Researcher: The target is the large ribosomal subunit protein uL22 from a Verrucomicrobiota bacterium, possibly just one domain.

Target sequence: MQVHAITKNVHMSAQKMREVVRQIQGLPALRAQAVLEVVPRKGARVVAKTLKSAIANAEDLKTHHKEYSDLDTDHLVIKEAVAQTASTQKRFTPKARGSAGPILKRSCHVKIVLSDNKNHEQELQ

Starting minibinder: PLEIYTYATDEDGKIYIAKYIVDEDDNLILVIAAGPVPDVTEEEVSNAEGFFRIAERYEEYFLNQ

Folding the sequences together gives this model.
């Protein structure tokens, strides 16, 4: 089972955000939270909140829905952590800002996919 | 303020969504939780822009309660 969290319109370029998210790619969610606390980048806070939201949603689902009773919220793994360029536009006056400006506001979406992957720790078949 | 949208898909393809915000004090606040949402597919939520449209539709519903 998978849980997805996407933080919308983060005021940081996708390129900068990718430096943060690749540090947690494939880690257990709880370990990734600890890693993000020591990353000295502004984006780490955003990724940590995205991750916390995904965990909180998974716990809510497990508690409130019978279909999710098998969700292993203690062993969630980051299946995917990506930053995507956001398609946000800024209004500007023509020619008063030249052909370029304001420059596109550097923003991205941060997506985290958590999986309990019941077979992740399954070394026995 | 950061807006965070979450979703999960069960074995039947039913989708559960939530929206959180982060306030100025770094508190994570649950704004909306809805599910199962009956008219949504996994393809629609796998795309970030598609997911935002679906979540915004359900946000409007809850704001009108």
């Amino acid at each position: 089972m998978q849980v997805h969290a996407i933080t919308k319109n983060v005021h940081m370029s996708a390129q900068k955000m990718r430096e943060v998210v690749r540090q947690i790619q494939g880690l257990p969610a709880l370990r990734a939270q600890a890693v993000l606390e020591v990353v000295p980048r502004k984006g780490a806070r955003v990724v940590a909140k995205t991750l916390k939201s995904a965990i909180a949603n998974a716990e809510d689902l497990k508690t409130h829905h019978k279909e999710y009773s098998d969700l292993d919220t203690d062993h969630l793994v980051i299946k995917e952590a990506v930053a995507q360029t956001a398609s946000t536009q800024k209004r500007f006056t023509p020619k008063a800002r030249g052909s370029a400006g304001p420059i596109l506001k550097r923003s991205c979406h941060v997506k985290i996919v958590l999986s309990d992957n019941k077979n992740h720790e399954q070394e026995l078949q | 303020p950061l807006e965070i949208y979450t979703y999960a898909t069960d074995e039947d393809g039913k989708i559960y969504i939530a929206k959180y915000i982060v306030d100025e004090d770094d508190n994570l606040i649950l704004v909306i939780a809805a599910g199962p949402v009956p008219d949504v597919t996994e393809e629609e939520v796998s795309n970030a822009e598609g997911f935002f449209r679906i979540a915004e539709r359900y946000e409007e519903y809850f704001l009108n309660q």

Where is the site?

Modeller: The binder's first strand pairs with the target's strand from His4 to Lys8, beside the target helix carrying Lys49, Ser53 and Asn57. All structures and binding outcomes here are computed, not measured.

Researcher: Each step alters the template, the best design so far. Binder Tyr7 rests against target His4 and hydrogen-bonds to it. Does leucine in place of Tyr7 undermine binding?

Modeller: Yes, predicted binding weakens, and no reliable pose emerges. Leucine probably cannot replace the ring's flat, polar contact with histidine.

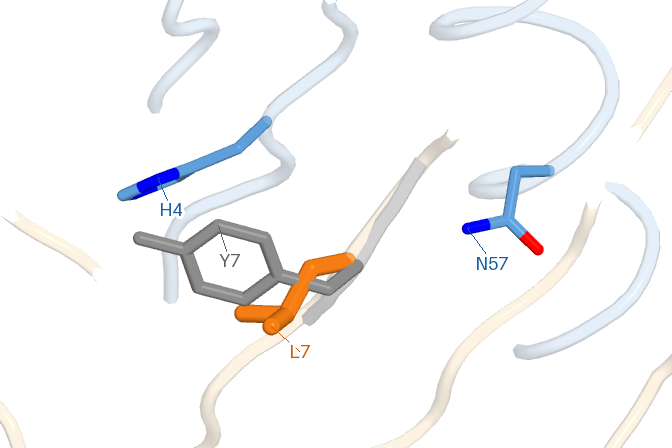
Leucine in place of Tyr7 near target His4 and Asn57, with the old side chain gray, the new orange and target residues blue. Only one of the repeated predictions is pictured each time, with dashes for its possible hydrogen bonds; the description keeps to bonds found in a majority of the models.

Researcher: Binder Leu2 touches target Thr7 and Val46. Is binding enhanced by glutamine in place of Leu2 with glutamate in place of Tyr7?

Modeller: No, it is predicted to fall sharply, leaving the pose uncertain. Both swaps remove hydrophobic surface, but their shares cannot be separated.

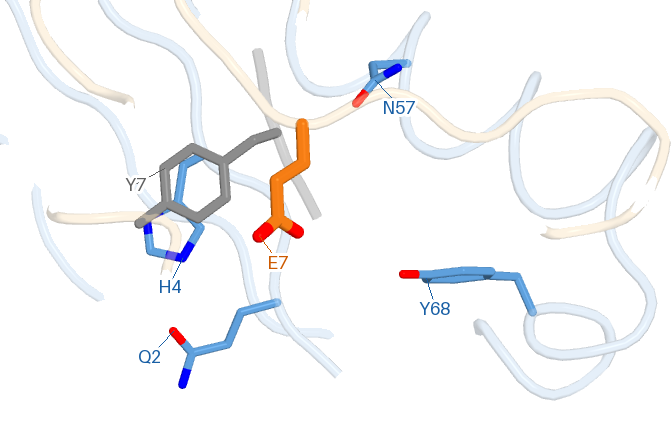
Glutamate in place of Tyr7, overlaid on the template's pose, near target His4 and Asn57.

Researcher: Binder Tyr5 pairs its backbone with target Ile6 and leans on Lys8. What would you anticipate from glutamate in place of Tyr5?

Modeller: A steep predicted decline, with no dependable pose. The lysine seems to favor a ring along its carbon chain over an opposite charge.

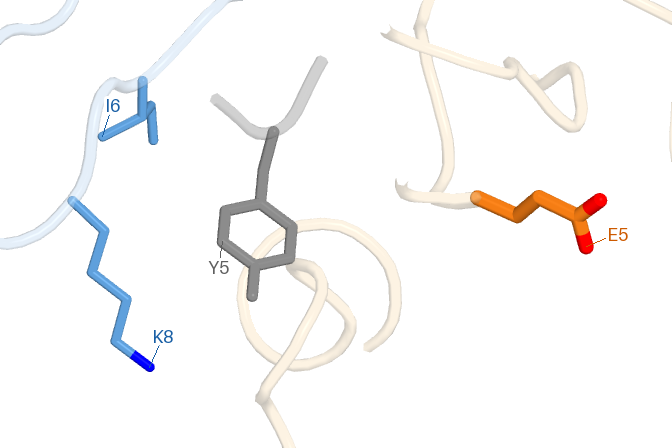
Glutamate in place of Tyr5, overlaid on the template's pose, near target Ile6 and Lys8.

Researcher: Binder Ile4 nestles among target Thr7, Lys49, Thr50 and Ser53. Does valine in place of Ile4 undermine that fit?

Modeller: Predicted binding keeps pace. Valine reaches only Thr50 and Ser53, and binder Asp26 loses its salt bridge to target Arg45, but a smaller hydrophobe apparently suffices. The template keeps isoleucine.

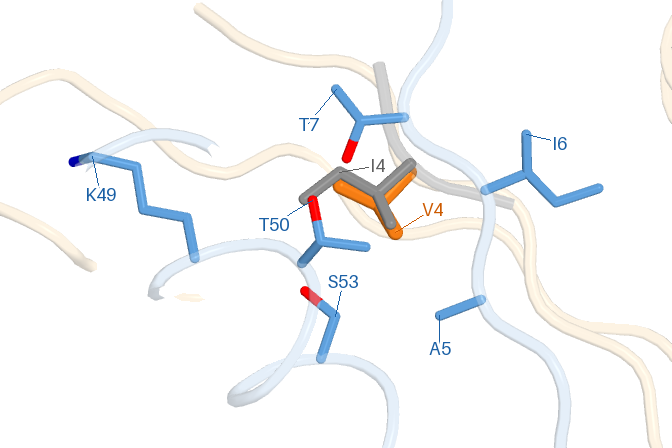
Valine in place of Ile4 near target Thr7, Lys49, Thr50 and Ser53.

Researcher: Binder Asn47, in a loop, has no stable target contact. Is binding enhanced by aspartate in place of Asn47?

Modeller: Yes, the prediction improves, and this becomes the template. Aspartate makes no lasting contact either, so contacts don't explain the gain. It might stabilize the start of the following helix.

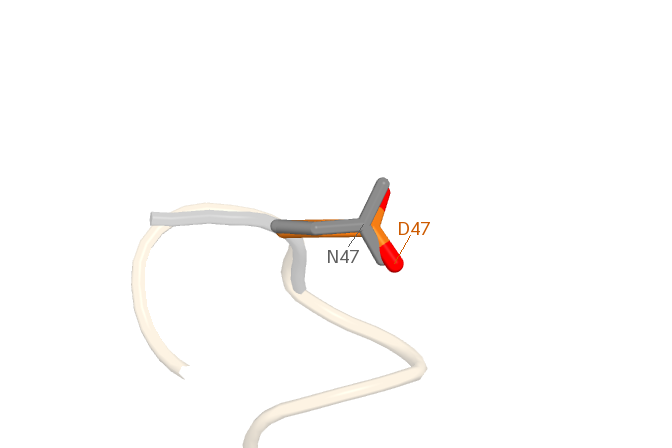
Aspartate in place of Asn47, with no target residue close enough to show.

Researcher: Binder Glu49 hydrogen-bonds to target His109. What would you expect from aspartate in place of Glu49, plus aspartate in place of Ile4 against the target helix?

Modeller: A large predicted decline, without a trustworthy pose. Burying a charge at position 4 is a plausible cause, though the shorter acid at 49 may contribute.

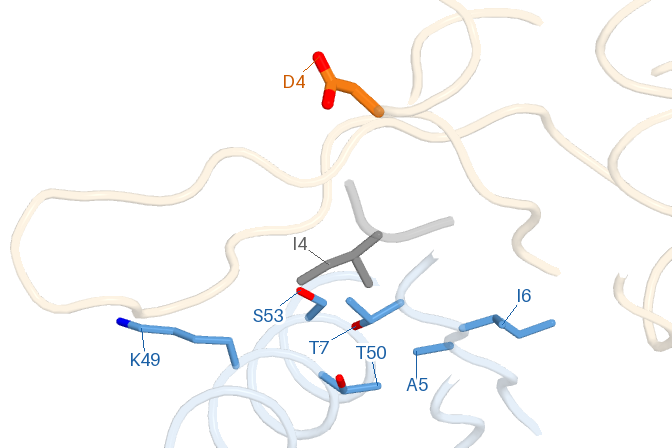
Aspartate in place of Ile4, overlaid on the template's pose, near target Thr7, Thr50 and Ser53.

Researcher: Binder Thr6 touches target Ala5, Ser53 and Asn57, hydrogen-bonding to the last. Does valine in place of Thr6 undermine the template?

Modeller: No, it builds on it in the predictions and is carried forward. Valine keeps all three neighbors without the hydrogen bond. A methyl probably suits this sheltered spot better than a hydroxyl.

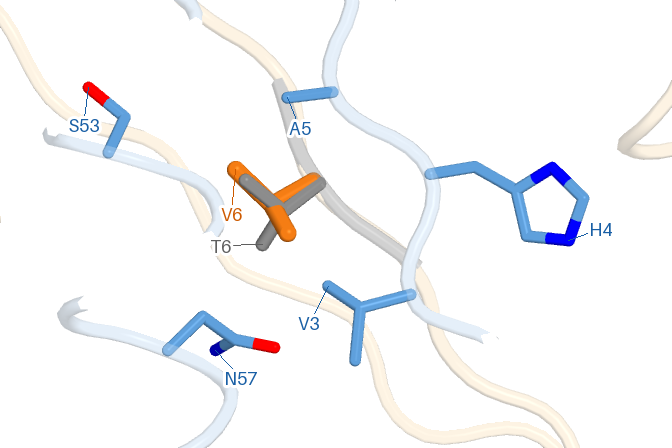
Valine in place of Thr6 near target Ala5, Ser53 and Asn57.

Researcher: Binder Val22, on the second strand, touches target Lys49. Is binding enhanced by methionine in place of Val22?

Modeller: No, predicted binding is diminished. Methionine also reaches target Lys52, and new hydrogen bonds appear elsewhere, but binder Leu2 and Ile4 lose contacts with the target helix. The longer chain may nudge them away.

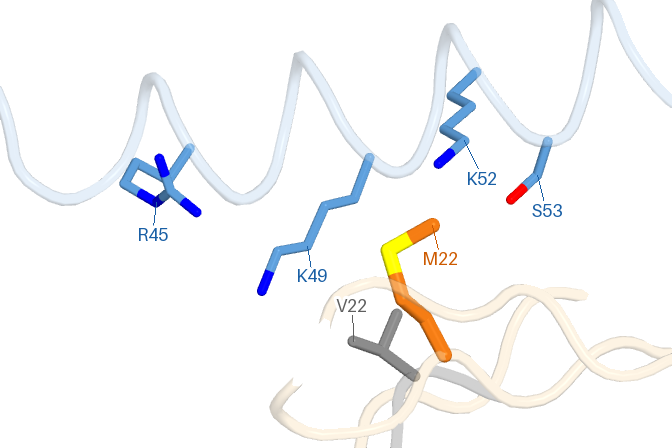
Methionine in place of Val22 near target Lys49 and Lys52.

Researcher: Binder Phe52, on the second helix, covers target Ile6, Lys8 and His109. What would methionine in place of Phe52 do?

Modeller: It brings a large predicted decline. Methionine loses Ile6, and binder Glu49 loses its hydrogen bond to target His109. A flexible chain probably covers this patch less well than a broad ring.

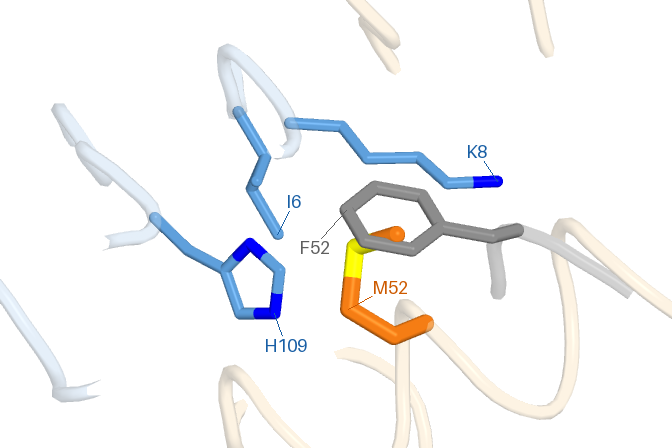
Methionine in place of Phe52 near target Ile6, Lys8 and His109.

Researcher: Binder Ala48 now only grazes target Ile6, Gln84 and His109, and binder Phe51 grazes Ile6. Does proline in place of Ala48 with leucine in place of Phe51 undermine binding?

Modeller: No, predicted binding improves, and both join the template. Proline settles against Ile6 and His109, while leucine remains marginal. Proline often suits a helix's first turn, but neither swap can be credited alone.

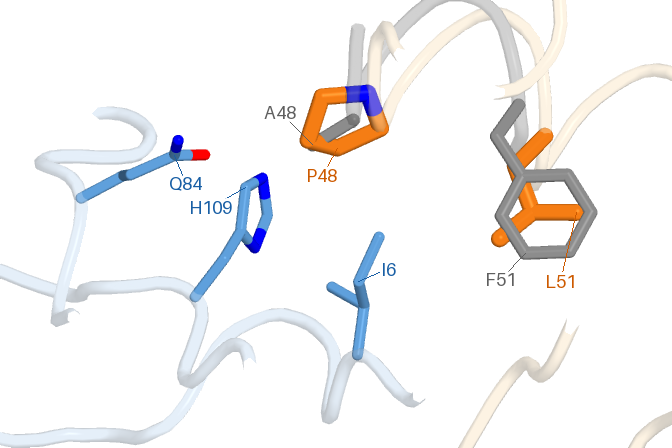
Proline in place of Ala48 and leucine in place of Phe51 near target Ile6, Gln84 and His109.

Researcher: Binder Thr9 hydrogen-bonds through its backbone to target Tyr68. Is binding enhanced by isoleucine in place of Thr9?

Modeller: No, it is greatly diminished in the model. The Tyr68 bond gives way to backbone pairing with target Gln2, and binder Tyr20 loses target Ala56. The bulkier residue may shift the strand's end.

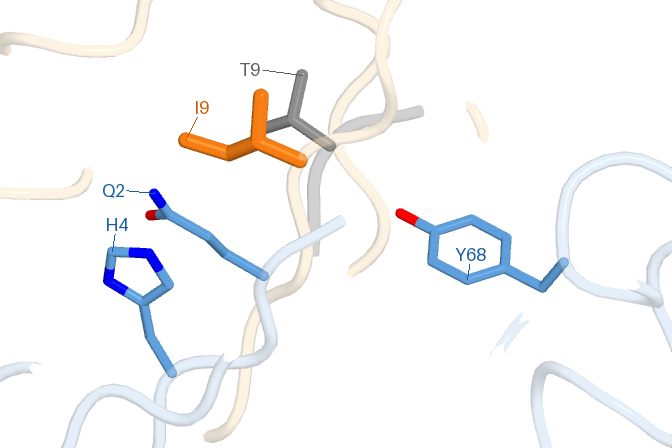
Isoleucine in place of Thr9 near target Gln2, His4 and Tyr68.

Researcher: What would you anticipate from isoleucine in place of Thr9 together with leucine in place of Ile32, a third-strand binder residue with no regular target contact?

Modeller: Again, a large predicted decline. Ile9 makes the same trade, Leu32 forms no stable contact, and binder Glu56 loses its salt bridge to target Lys8. Given the previous step, Ile9 is the likely cause.

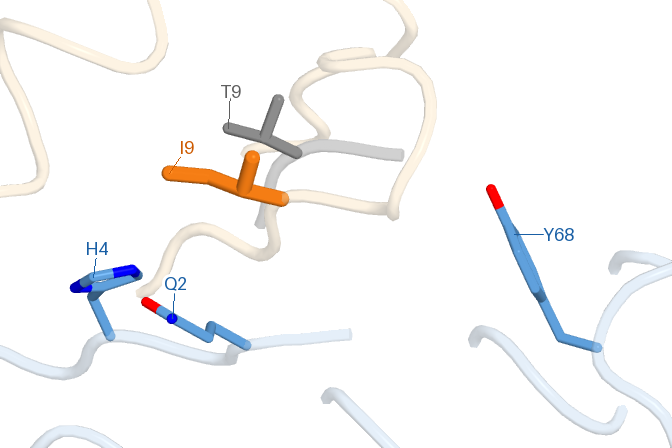
Isoleucine in place of Thr9, from the double swap, near target Gln2, His4 and Tyr68.

Researcher: Binder Ser46 just brushes target Lys111. Does lysine in place of Ser46 undermine anything?

Modeller: No, predicted binding holds level, and the template stands. Lysine finds no steady partner, suggesting that faint contact matters little.

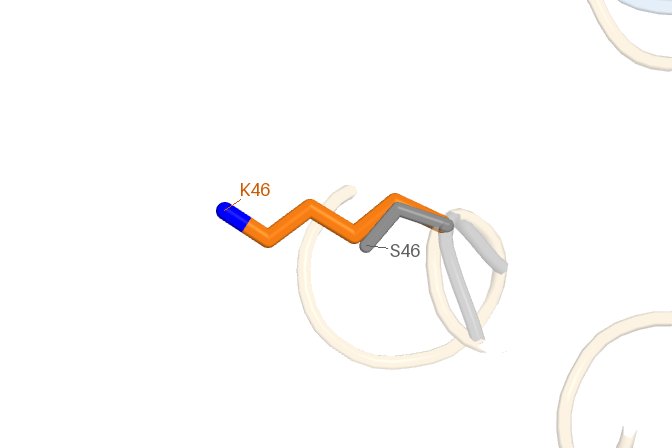
Lysine in place of Ser46, with no target residue close enough to show.

Researcher: Binder Glu11, in a loop, skims target Met1 and Asn119. Is binding enhanced by aspartate in place of Glu11?

Modeller: No, the prediction is essentially unaltered, so glutamate stays. Aspartate skims target Met1 and His120, and the acid's length seems unimportant at this edge.

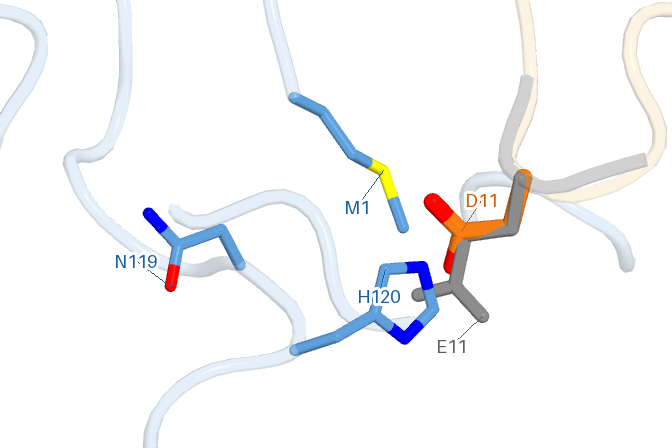
Aspartate in place of Glu11 near target Met1, Asn119 and His120.

Researcher: With Pro48 and Leu51 present, binder Phe52 still covers target Ile6, Lys8 and His109. What would you expect now from methionine in place of Phe52?

Modeller: A steep predicted decline. Methionine retains only Lys8, reinforcing the inference that this patch needs the ring.

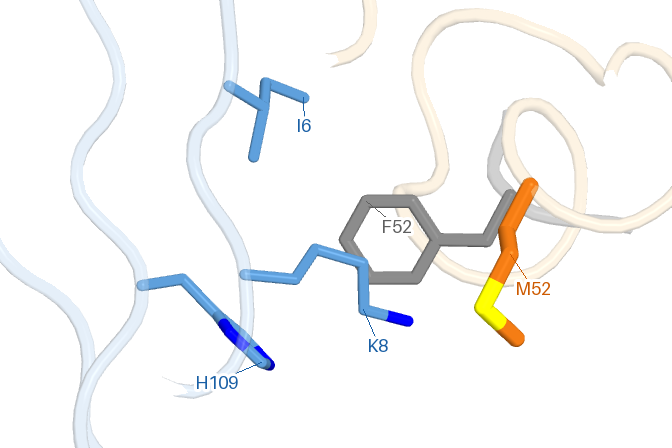
Methionine in place of Phe52 in the Pro48 template, near target Ile6, Lys8 and His109.

Researcher: Binder Leu2 now lies against target Thr7, Val46 and Lys49. Does glutamate in place of Leu2 undermine the template?

Modeller: Yes, severely in the predictions, and no convincing pose remains. Despite nearby positive charges, this spot probably needs a hydrophobe, consistent with the earlier glutamine variant.

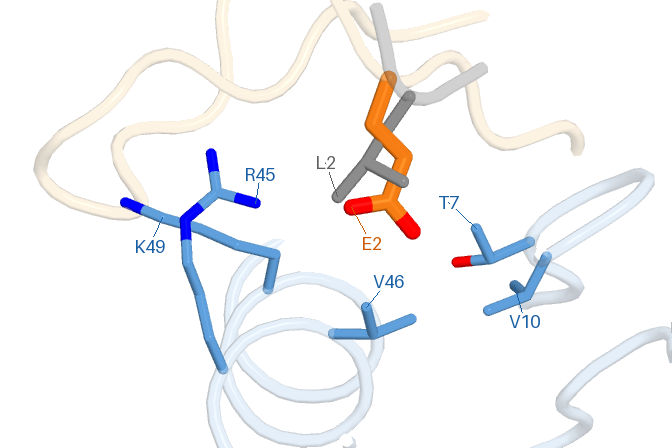
Glutamate in place of Leu2, overlaid on the template's pose, near target Thr7, Arg45, Val46 and Lys49.

Researcher: Binder Glu60, on the second helix, has no persistent target contact. Is binding enhanced by lysine in place of Glu60?

Modeller: No, predicted binding is about the same, and the swap is not kept. Lysine also makes no lasting contact, which probably explains the tolerance.

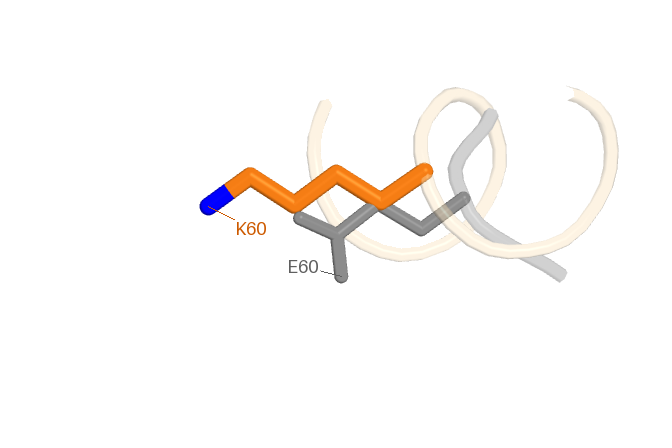
Lysine in place of Glu60, with no target residue close enough to show.

Researcher: Which design is best overall?

Modeller: The one carrying Val6, Asp47, Pro48 and Leu51. Its predicted binding is far better than the start's, with a confidently modelled interface.

Final sequence: PLEIYVYATDEDGKIYIAKYIVDEDDNLILVIAAGPVPDVTEEEVSDPEGLFRIAERYEEYFLNQ

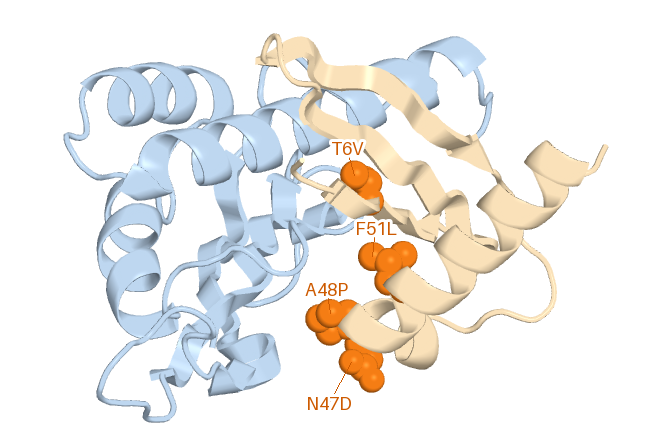
The final complex, with the target pale blue, the binder pale orange and changed side chains as orange spheres.

Researcher: What does this target want from a binder?

Modeller: The predictions favor a paired strand with hydrophobic residues toward the target helix: leucine at binder position 2, isoleucine or valine at 4, and valine at 6. They favor rings at binder Tyr5, Tyr7 and Phe52, against target Lys8, His4 and Ile6 respectively. Thr9 and compact Val22 are worth keeping, along with Asp47 and the Pro48 and Leu51 pair. Binder Tyr16, Tyr20, Asp26, Leu28 and Glu56 add packing or salt bridges, though no step varies them.

Binder positions 11, 46 and 60 tolerate the swaps tried. The predictions argue against replacing those rings, adding bulk at 9 or 22, or putting acids in place of the packed residues along the pairing strand, even beside the target's lysines.